An antibody Fv against an ABM domain-containing protein

The starting design was an antibody Fv that sat across a helix and the following loop of its target, an ABM domain-containing protein from the TACK group. No experiments were involved: structures and outcomes alike were predicted by computation. Numbering runs sequentially along the target, heavy chain (HC) and light chain (LC).

Target: MINVGFYYKVKRGFEKDFENKFKEVLSYLRANADGFVDAKLYKNVDEPSEYLIYSVWRDLDSFKKFVSSSAYKNTVNYGKSIIESKPIHRILQEIND

Starting design: VH: QVQLQESGPGLVKPSETLSLTCTVSGFSVSDGRLHWVRQAPGKGLEWLGVILSPGKAFYNTPFTSRLTISVDTSKNQFSLKLSSVTAADTAVYYCARFTESSIFHWGQGTLVTVSS VL: EIVLTQSPDFQSVTPKEKVTITCRASQSVLNFLHWYQQKPDQSPKLLIKHATTLESGIPSRFSGSGSGTDFTLTINSLEAEDAATYYCQQTYSLPTTFGQGTKLEIK

Computed backbone of the complex, before any changes:
């Protein structure tokens, strides 16, 4: 299992739009993305316009296939209109027990 | 290449559980996106649910209380159990796989009749 | 849930005529819209994938167009073997959904 965190700063006033877009993307990933396991959206309680999307993938190749897809590019293009800057991401491995 | 084949009893009594199995070849059921779709006689296609890897299932709203979809990775099979059936559940049942990579594979379908 | 509405529900058609069937989605599905042909006692057969791509082995008289919410399946020069029921399906999001079907008969 591979874990990916994407960190976003959302333009003020677009927080609801960002949250709604995540719901759409999650539904798309469940329907289409081979190797996708799950994703959750977290809001920074101290910085309300800051978000983490935490996703879980079967393997690194599955994640790389998604970020190369037209669906990912379409999502990034929408995001440019509502986020302040390019998101930072980290690819993480769970340390067991 | 990729093949899906439904199997199970063709006749089920009312109030009992309908149980079907789909045997898969050409890919692993652990790769997921395995769907059940049915068609009542003379009616349209009705999506029942999907199982995603690993073992996560999503069901169409009318079936959430009666439907279970599961996988058996050792046999490369996935299954459907629909509880408390009535005559309205009489249909041809298809297993299928749909993915973004344009893999659209359907089984041949199996008719299940719910009758006393 | 994304509702797909096909038009017409039924059409009786003379051979060699052009046929158009429409599918409208209640919200955008991008190009994740697919067309199937189903003959009696058979499983659905994929004709067009991703709105416009003809599936291998399908006659070139079949074509698809559209994106977003409005889609069309076209059969140029209808043949007798094209008598069937046609369905659209969206795979953009769960639940995946189907149109109600369009039945074509030959006059």
């Amino acid at each position: 299992m591979i874990n990916v965190g994407f960190y976003y700063k959302v333009k003020r006033g677009f927080e609801k739009d960002f949250e709604n877009k995540f719901k759409e993307v999650l539904s798309y990933l469940r329907a289409n993305a081979d190797g996708f396991v799950d994703a959750k959206l977290y809001k920074n309680v101290d910085e309300p316009s800051e978000y983490l999307i935490y996703s879980v993938w079967r393997d690194l190749d599955s994640f790389k296939k998604f970020v190369s897809s037209s669906a990912y590019k379409n999502t990034v293009n929408y995001g440019k209109s509502i986020i302040e800057s390019k998101p930072i991401h980290r690819i993480l491995q769970e340390i067991n027990d | 290449q990729v093949q899906l084949q439904e199997s199970g009893p063709g006749l089920v009594k009312p109030s009992e559980t309908l149980s079907l199995t789909c045997t898969v070849s050409g890919f692993s059921v652990s790769d997921g996106r395995l769907h059940w779709v049915r068609q009542a006689p003379g009616k349209g296609l009705e999506w029942l649910g999907v199982i995603l890897s690993p073992g996560k299932a999503f069901y169409n709203t009318p079936f959430t209380s009666r439907l279970t979809i599961s996988v058996d990775t050792s046999k490369n099979q996935f299954s459907l159990k629909l509880s408390s059936v009535t005559a309205a559940d009489t249909a041809v049942y298809y297993c299928a796989r749909f993915t973004e990579s344009s893999i659209f594979h359907w089984g041949q379908g199996t008719l299940v009749t719910v009758s006393s | 849930e994304i509702v797909l509405t096909q038009s017409p529900d039924f059409q009786s058609v003379t051979p060699k005529e052009k046929v158009t069937i429409t599918c409208r989605a209640s919200q955008s599905v991008l190009n994740f819209l697919h067309w199937y042909q189903q003959k009696p006692d058979q499983s659905p057969k994929l004709l067009i994938k991703h709105a416009t791509t003809l599936e291998s082995g399908i006659p070139s008289r079949f074509s698809g167009s559209g994106s977003g919410t409005d889609f069309t399946l076209t059969i140029n020069s209808l043949e007798a073997e094209d008598a069937a029921t046609y369905y659209c399906q969206q795979t953009y999001s769960l639940p995946t959904t189907f149109g109600q079907g369009t039945k074509l008969e030959i006059k």

The LC covered target Ser27, Tyr28, Ala31 and Asn32 and reached Asn74 on another helix. HC Leu52, HC Phe58 and LC Leu94 gathered around target Arg30, while HC Arg33 hydrogen-bonded to the nearby target backbone. HC Asp31, Lys56 and Arg97 formed salt bridges with target Arg58, Asp38 and Asp34, respectively.

The first design had leucine in place of LC Tyr92, which lay against target Tyr28 and made a backbone hydrogen bond to target Asn32. It underperformed the start in silico and could not be placed reliably on the target. Leucine may have been a poor replacement for a broad ring beside another aromatic residue.

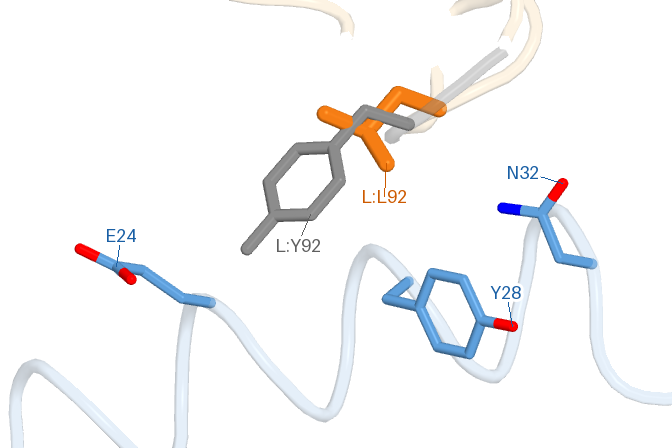
Leucine in place of LC Tyr92 near target Glu24, Tyr28 and Asn32, with the old side chain gray, the new one orange and target residues blue. Here and below, any dashes link polar atoms that lie close in one sampled model; the discussion ignores those that don't recur across predictions.

Next came serine in place of LC Thr91, another backbone partner of target Asn32. The calculation rated it about level with the start, which remained the running best. The hydrogen bond survived, presumably because it did not require threonine's methyl group. HC Glu100, however, lost its packing against target Asn32 and lay near the like-charged target Asp34.

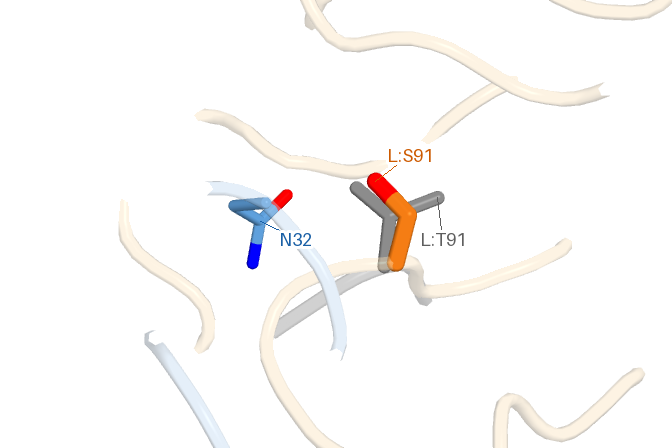
Serine in place of LC Thr91, beside target Asn32.

Tyrosine in place of HC Phe58 was paired with valine in place of LC Leu94. Both old residues touched target Arg30, and the leucine also met target Ala31 and made a backbone hydrogen bond to target Ser27. The calculation disfavored the pair, leaving its placement uncertain. Valine's shorter reach may have mattered, but neither substitution was tested alone.

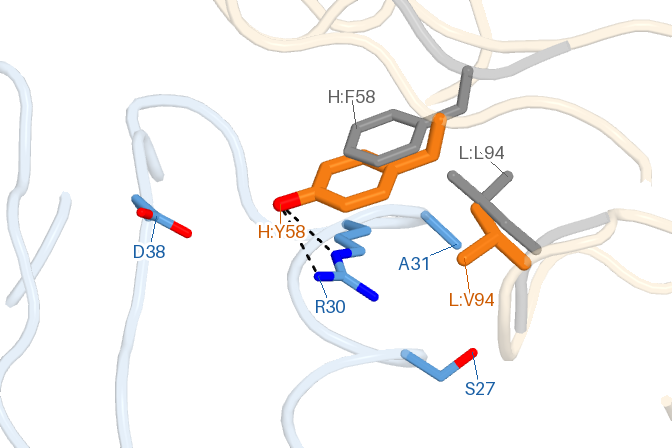
Valine in place of LC Leu94 and tyrosine in place of HC Phe58, with target Ser27, Arg30, Ala31 and Asp38.

Another design combined glutamate in place of HC Arg33 with glycine in place of LC Ser93. The arginine had hydrogen-bonded to the backbone of target Leu29, Arg30 and Ala33, and the serine had touched target Ser27. This design underperformed the start in silico, with no dependable pose. A plausible cause was that glutamate cannot donate hydrogen bonds to the carbonyls exposed at a helix end.

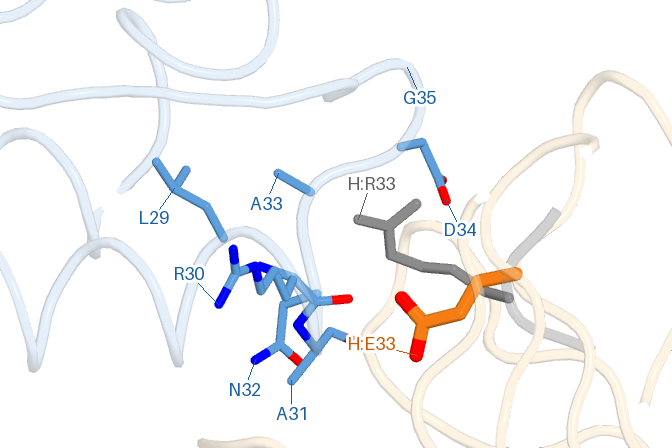
Glutamate in place of HC Arg33, overlaid on the earlier pose beside target Leu29 through Gly35.

Arginine in place of HC Glu100 came with tyrosine in place of LC Phe32, both at positions contacting target Tyr28 and Asn32. The combination was disfavored by the calculation relative to the start. Its pose was too uncertain for contacts to explain why.

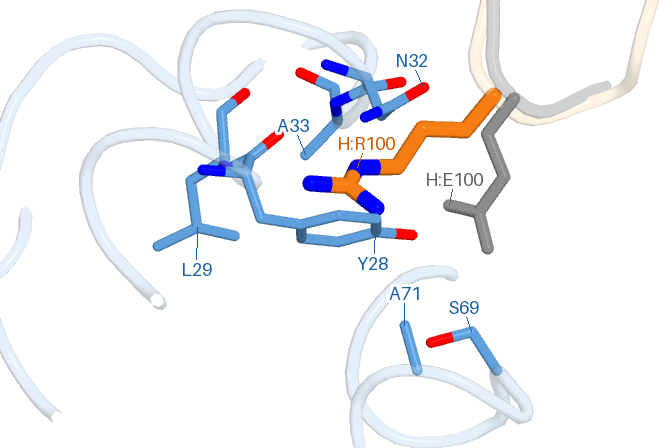
Arginine in place of HC Glu100, overlaid on the earlier pose near target Tyr28, Asn32 and Ser69.

The following design had glutamate in place of LC Asn31, a CDR-L1 residue without a consistent target contact. It outperformed the start in silico by a wide margin and became the running best. The glutamate hydrogen-bonded to target Ser70, while LC Ser93 lost contact with target Ser27. The longer side chain probably reached a partner that asparagine could not, and it was carried forward.

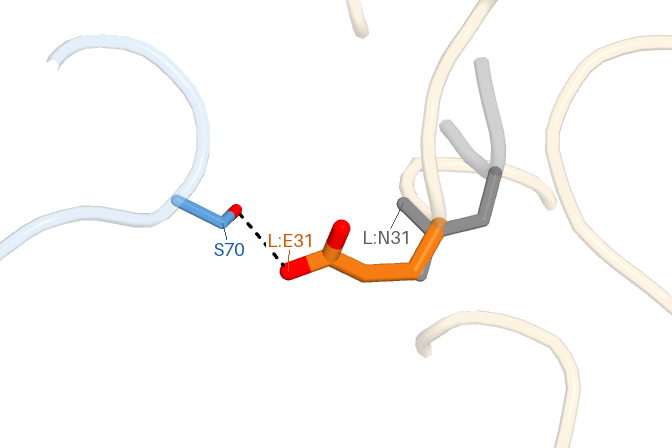
Glutamate in place of LC Asn31, with target Ser70.

On that background, valine went in place of LC Leu30, which touched target Ala71 and Asn74, and histidine in place of LC Phe32, which touched target Tyr28. The calculation strongly disfavored the result. Histidine kept the ring contact and hydrogen-bonded to target Asn32, but valine made no lasting contact. The bonds from LC Glu31 to target Ser70 and LC Tyr92 to target Glu24 also vanished, suggesting that this edge of the interface had loosened.

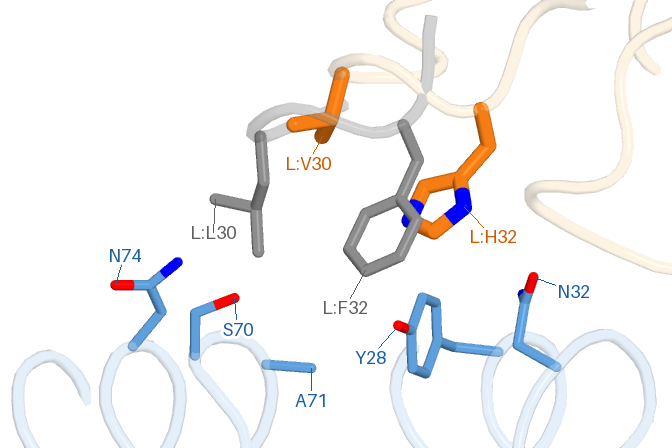
Histidine in place of LC Phe32 and valine in place of LC Leu30, with target Tyr28, Asn32, Ser70, Ala71 and Asn74.

A broader design put glycine in place of HC Lys56, tyrosine in place of HC Phe58, phenylalanine in place of LC Leu30 and arginine in place of LC Tyr92. On the target, the lysine had engaged Val37 and Asp38, the phenylalanine Arg30, the leucine Ala71 and Asn74, and the tyrosine Glu24, Tyr28 and Asn32. In silico it fell far below the running best. No trustworthy complex emerged, and the loss could not be assigned to one substitution.

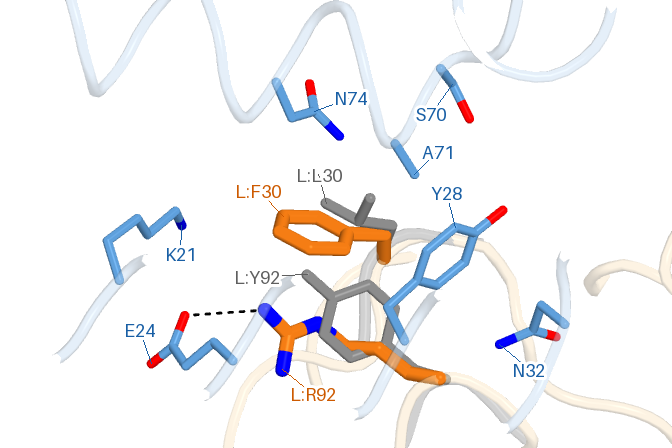
Arginine in place of LC Tyr92 and phenylalanine in place of LC Leu30, near target Glu24, Tyr28, Ala71 and Asn74.

Aspartate in place of HC Glu100 was then combined with serine in place of LC Thr91, glycine in place of LC Tyr92 and isoleucine in place of LC Leu94. The first three positions all contacted target Asn32, and the leucine met target Ser27, Arg30 and Ala31. The design was heavily disfavored by the calculation and found no settled placement. Removing the tyrosine ring may have cost both packing and CDR-L3 rigidity.

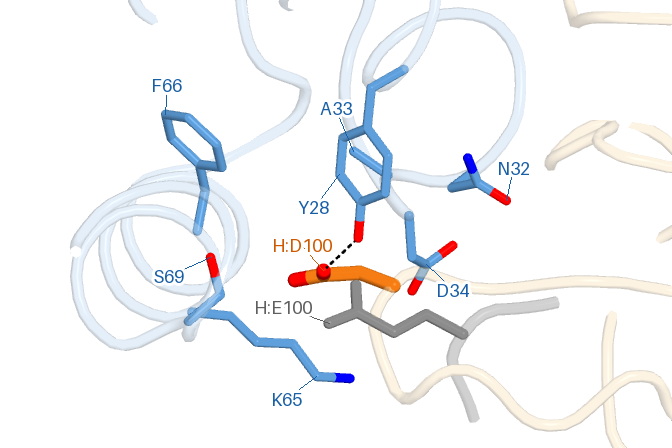
Aspartate in place of HC Glu100, near target Tyr28, Asn32, Asp34 and Lys65.

The next design had asparagine in place of HC Thr99, which only grazed target Asp34, and tryptophan in place of LC Leu94, beside target Ser27, Arg30 and Ala31. It greatly underperformed the running best in silico. Tryptophan kept leucine's contacts, and asparagine had no regular partner. Elsewhere, HC Leu52 left target Arg30 and HC Lys56 lost its salt bridge, so the bulky ring may have displaced the neighboring HC loop.

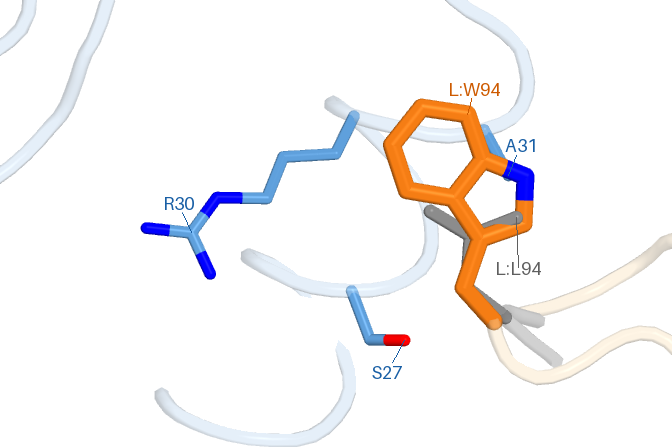
Tryptophan in place of LC Leu94, with target Ser27, Arg30 and Ala31.

Arginine in place of HC Glu100 and tyrosine in place of LC Phe32 were tried again, now alongside LC Glu31. Here the old residues touched target Asn32 and Tyr28, respectively. The calculation favored the running best over this design. Arginine still touched Asn32, and tyrosine added a hydrogen bond to Tyr28 and contact with Asn32, so the contacts did not explain the decline.

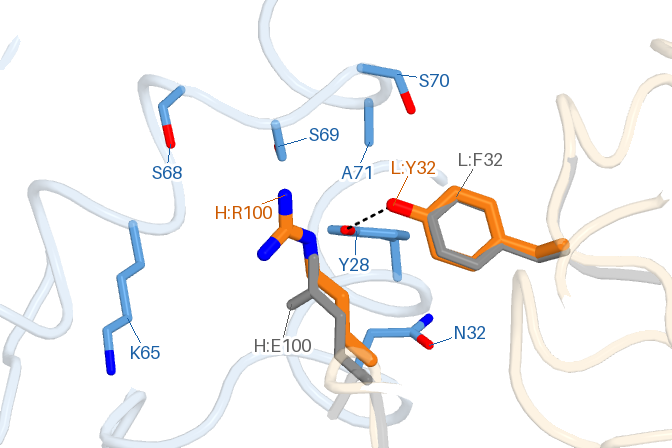
Arginine in place of HC Glu100 and tyrosine in place of LC Phe32, near target Tyr28, Asn32 and Lys65.

Another design carried isoleucine in place of HC Leu52, valine in place of HC Lys56, tyrosine in place of LC Phe32 and glycine in place of LC Tyr92. The HC residues had contacted target Arg30, Val37 and Asp38, and both LC rings had rested against target Tyr28. It underperformed sharply in silico, and its position was unresolved. Like the earlier replacements of LC Tyr92, this suggested a need for that ring, although the other substitutions could have contributed.

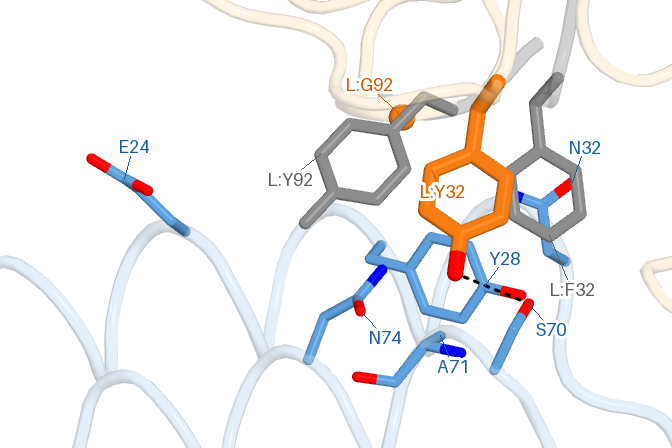
Glycine in place of LC Tyr92 and tyrosine in place of LC Phe32, near target Glu24, Tyr28 and Asn32.

Histidine in place of HC Thr99, at the fringe of target Asp34, accompanied tyrosine in place of LC Thr91, a backbone partner of target Asn32. The calculation strongly disfavored this design and gave no reliable arrangement. There may have been too little room for rings at one or both sites.

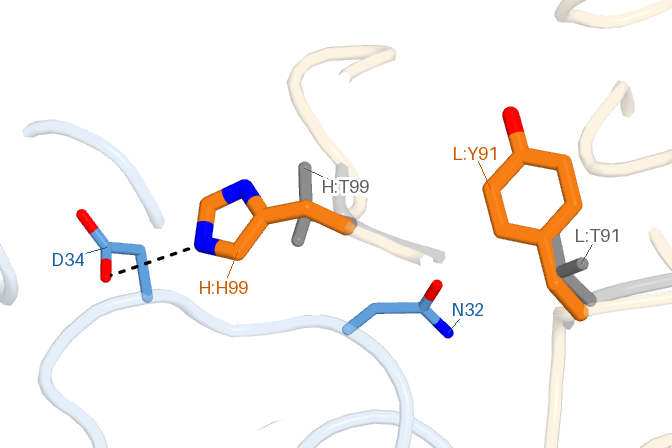
Tyrosine in place of LC Thr91 and histidine in place of HC Thr99, with target Asn32 and Asp34.

Next came tyrosine in place of HC Phe58, tyrosine in place of LC Phe32, serine in place of LC Thr91 and serine in place of LC Pro95. The first three had contacted target Arg30, Tyr28 and Asn32, respectively, while the proline had no stable partner. This design outperformed the running best in silico and replaced it. HC Tyr58 added a hydrogen bond to target Arg30, and LC Tyr32 bonded to target Tyr28 and touched target Asn32. LC Ser91 kept the backbone bond, and LC Ser95 brushed target Ser27. HC Arg33 gained a salt bridge to target Asp34 as HC Lys56 lost its own. The added polar contacts may have helped, but the gain belonged to the set.

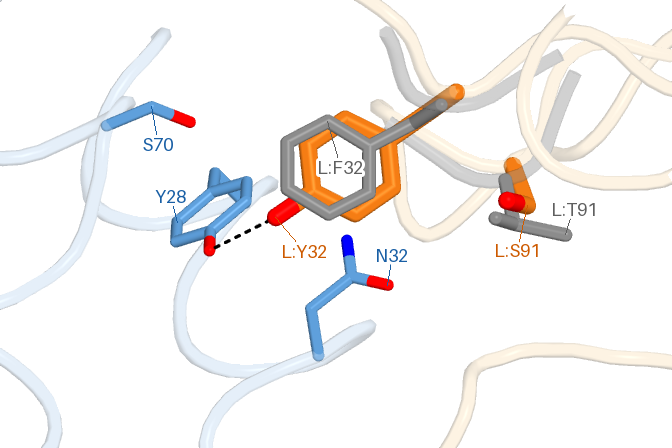
Tyrosine in place of LC Phe32 and serine in place of LC Thr91, with target Tyr28, Asn32 and Ser70.

From there, phenylalanine went in place of HC Tyr58, which hydrogen-bonded to target Arg30, and threonine in place of LC Ser91, which bonded to target Asn32. The double reversion was favored by the calculation and became the running best. Phenylalanine still lay against Arg30, and threonine kept the backbone bond. HC Glu100 returned to target Asn32 and left the like-charged Asp34, which may have helped, although the serine alone had earlier been neutral. The contacts were an incomplete explanation, since HC Ser102 and LC Glu31 lost hydrogen bonds and HC Lys56 approached the positive target Arg30.

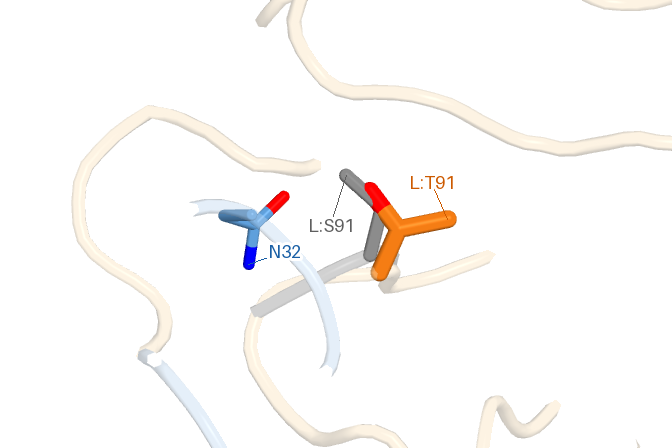
Threonine in place of LC Ser91, beside target Asn32.

That design was the best overall and far outperformed the start in silico, with a confidently predicted interface. It retained glutamate in place of LC Asn31, tyrosine in place of LC Phe32 and serine in place of LC Pro95.

Final design: VH: QVQLQESGPGLVKPSETLSLTCTVSGFSVSDGRLHWVRQAPGKGLEWLGVILSPGKAFYNTPFTSRLTISVDTSKNQFSLKLSSVTAADTAVYYCARFTESSIFHWGQGTLVTVSS VL: EIVLTQSPDFQSVTPKEKVTITCRASQSVLEYLHWYQQKPDQSPKLLIKHATTLESGIPSRFSGSGSGTDFTLTINSLEAEDAATYYCQQTYSLSTTFGQGTKLEIK

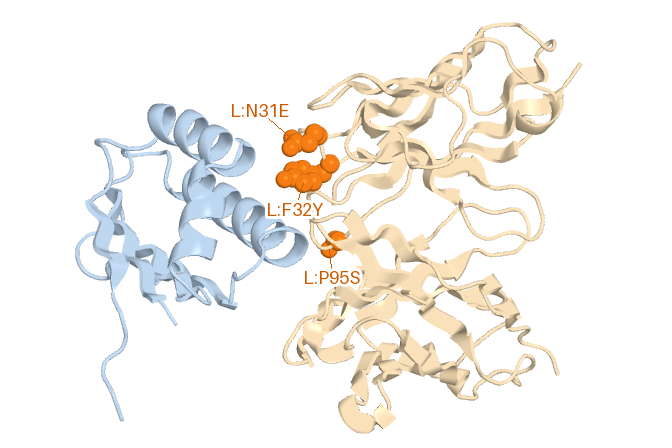
The whole final complex, with the target pale blue, the binder pale orange and side chains that differ from the start as orange spheres.

Against this target, the predictions favored aromatic residues at LC 32 and 92 around target Tyr28, a small residue at LC 91, and CDR-L3 backbone bonds to target Ser27 and Asn32. The best design kept hydrophobic HC Leu52, HC Phe58 and LC Leu94 around target Arg30, HC Arg33 as a donor to the helix end, and LC Leu30 against target Ala71 and Asn74. Glutamate at LC 31 gave the only gain traced to a single substitution, although its bond to target Ser70 did not persist; LC Tyr32 and Ser95 were favored only together. The predictions argued against removing the ring at LC 92 and, on evidence from combined substitutions only, against reversing the charge at HC 33 or 100, shortening LC 30, or putting bulky rings at LC 91 or 94.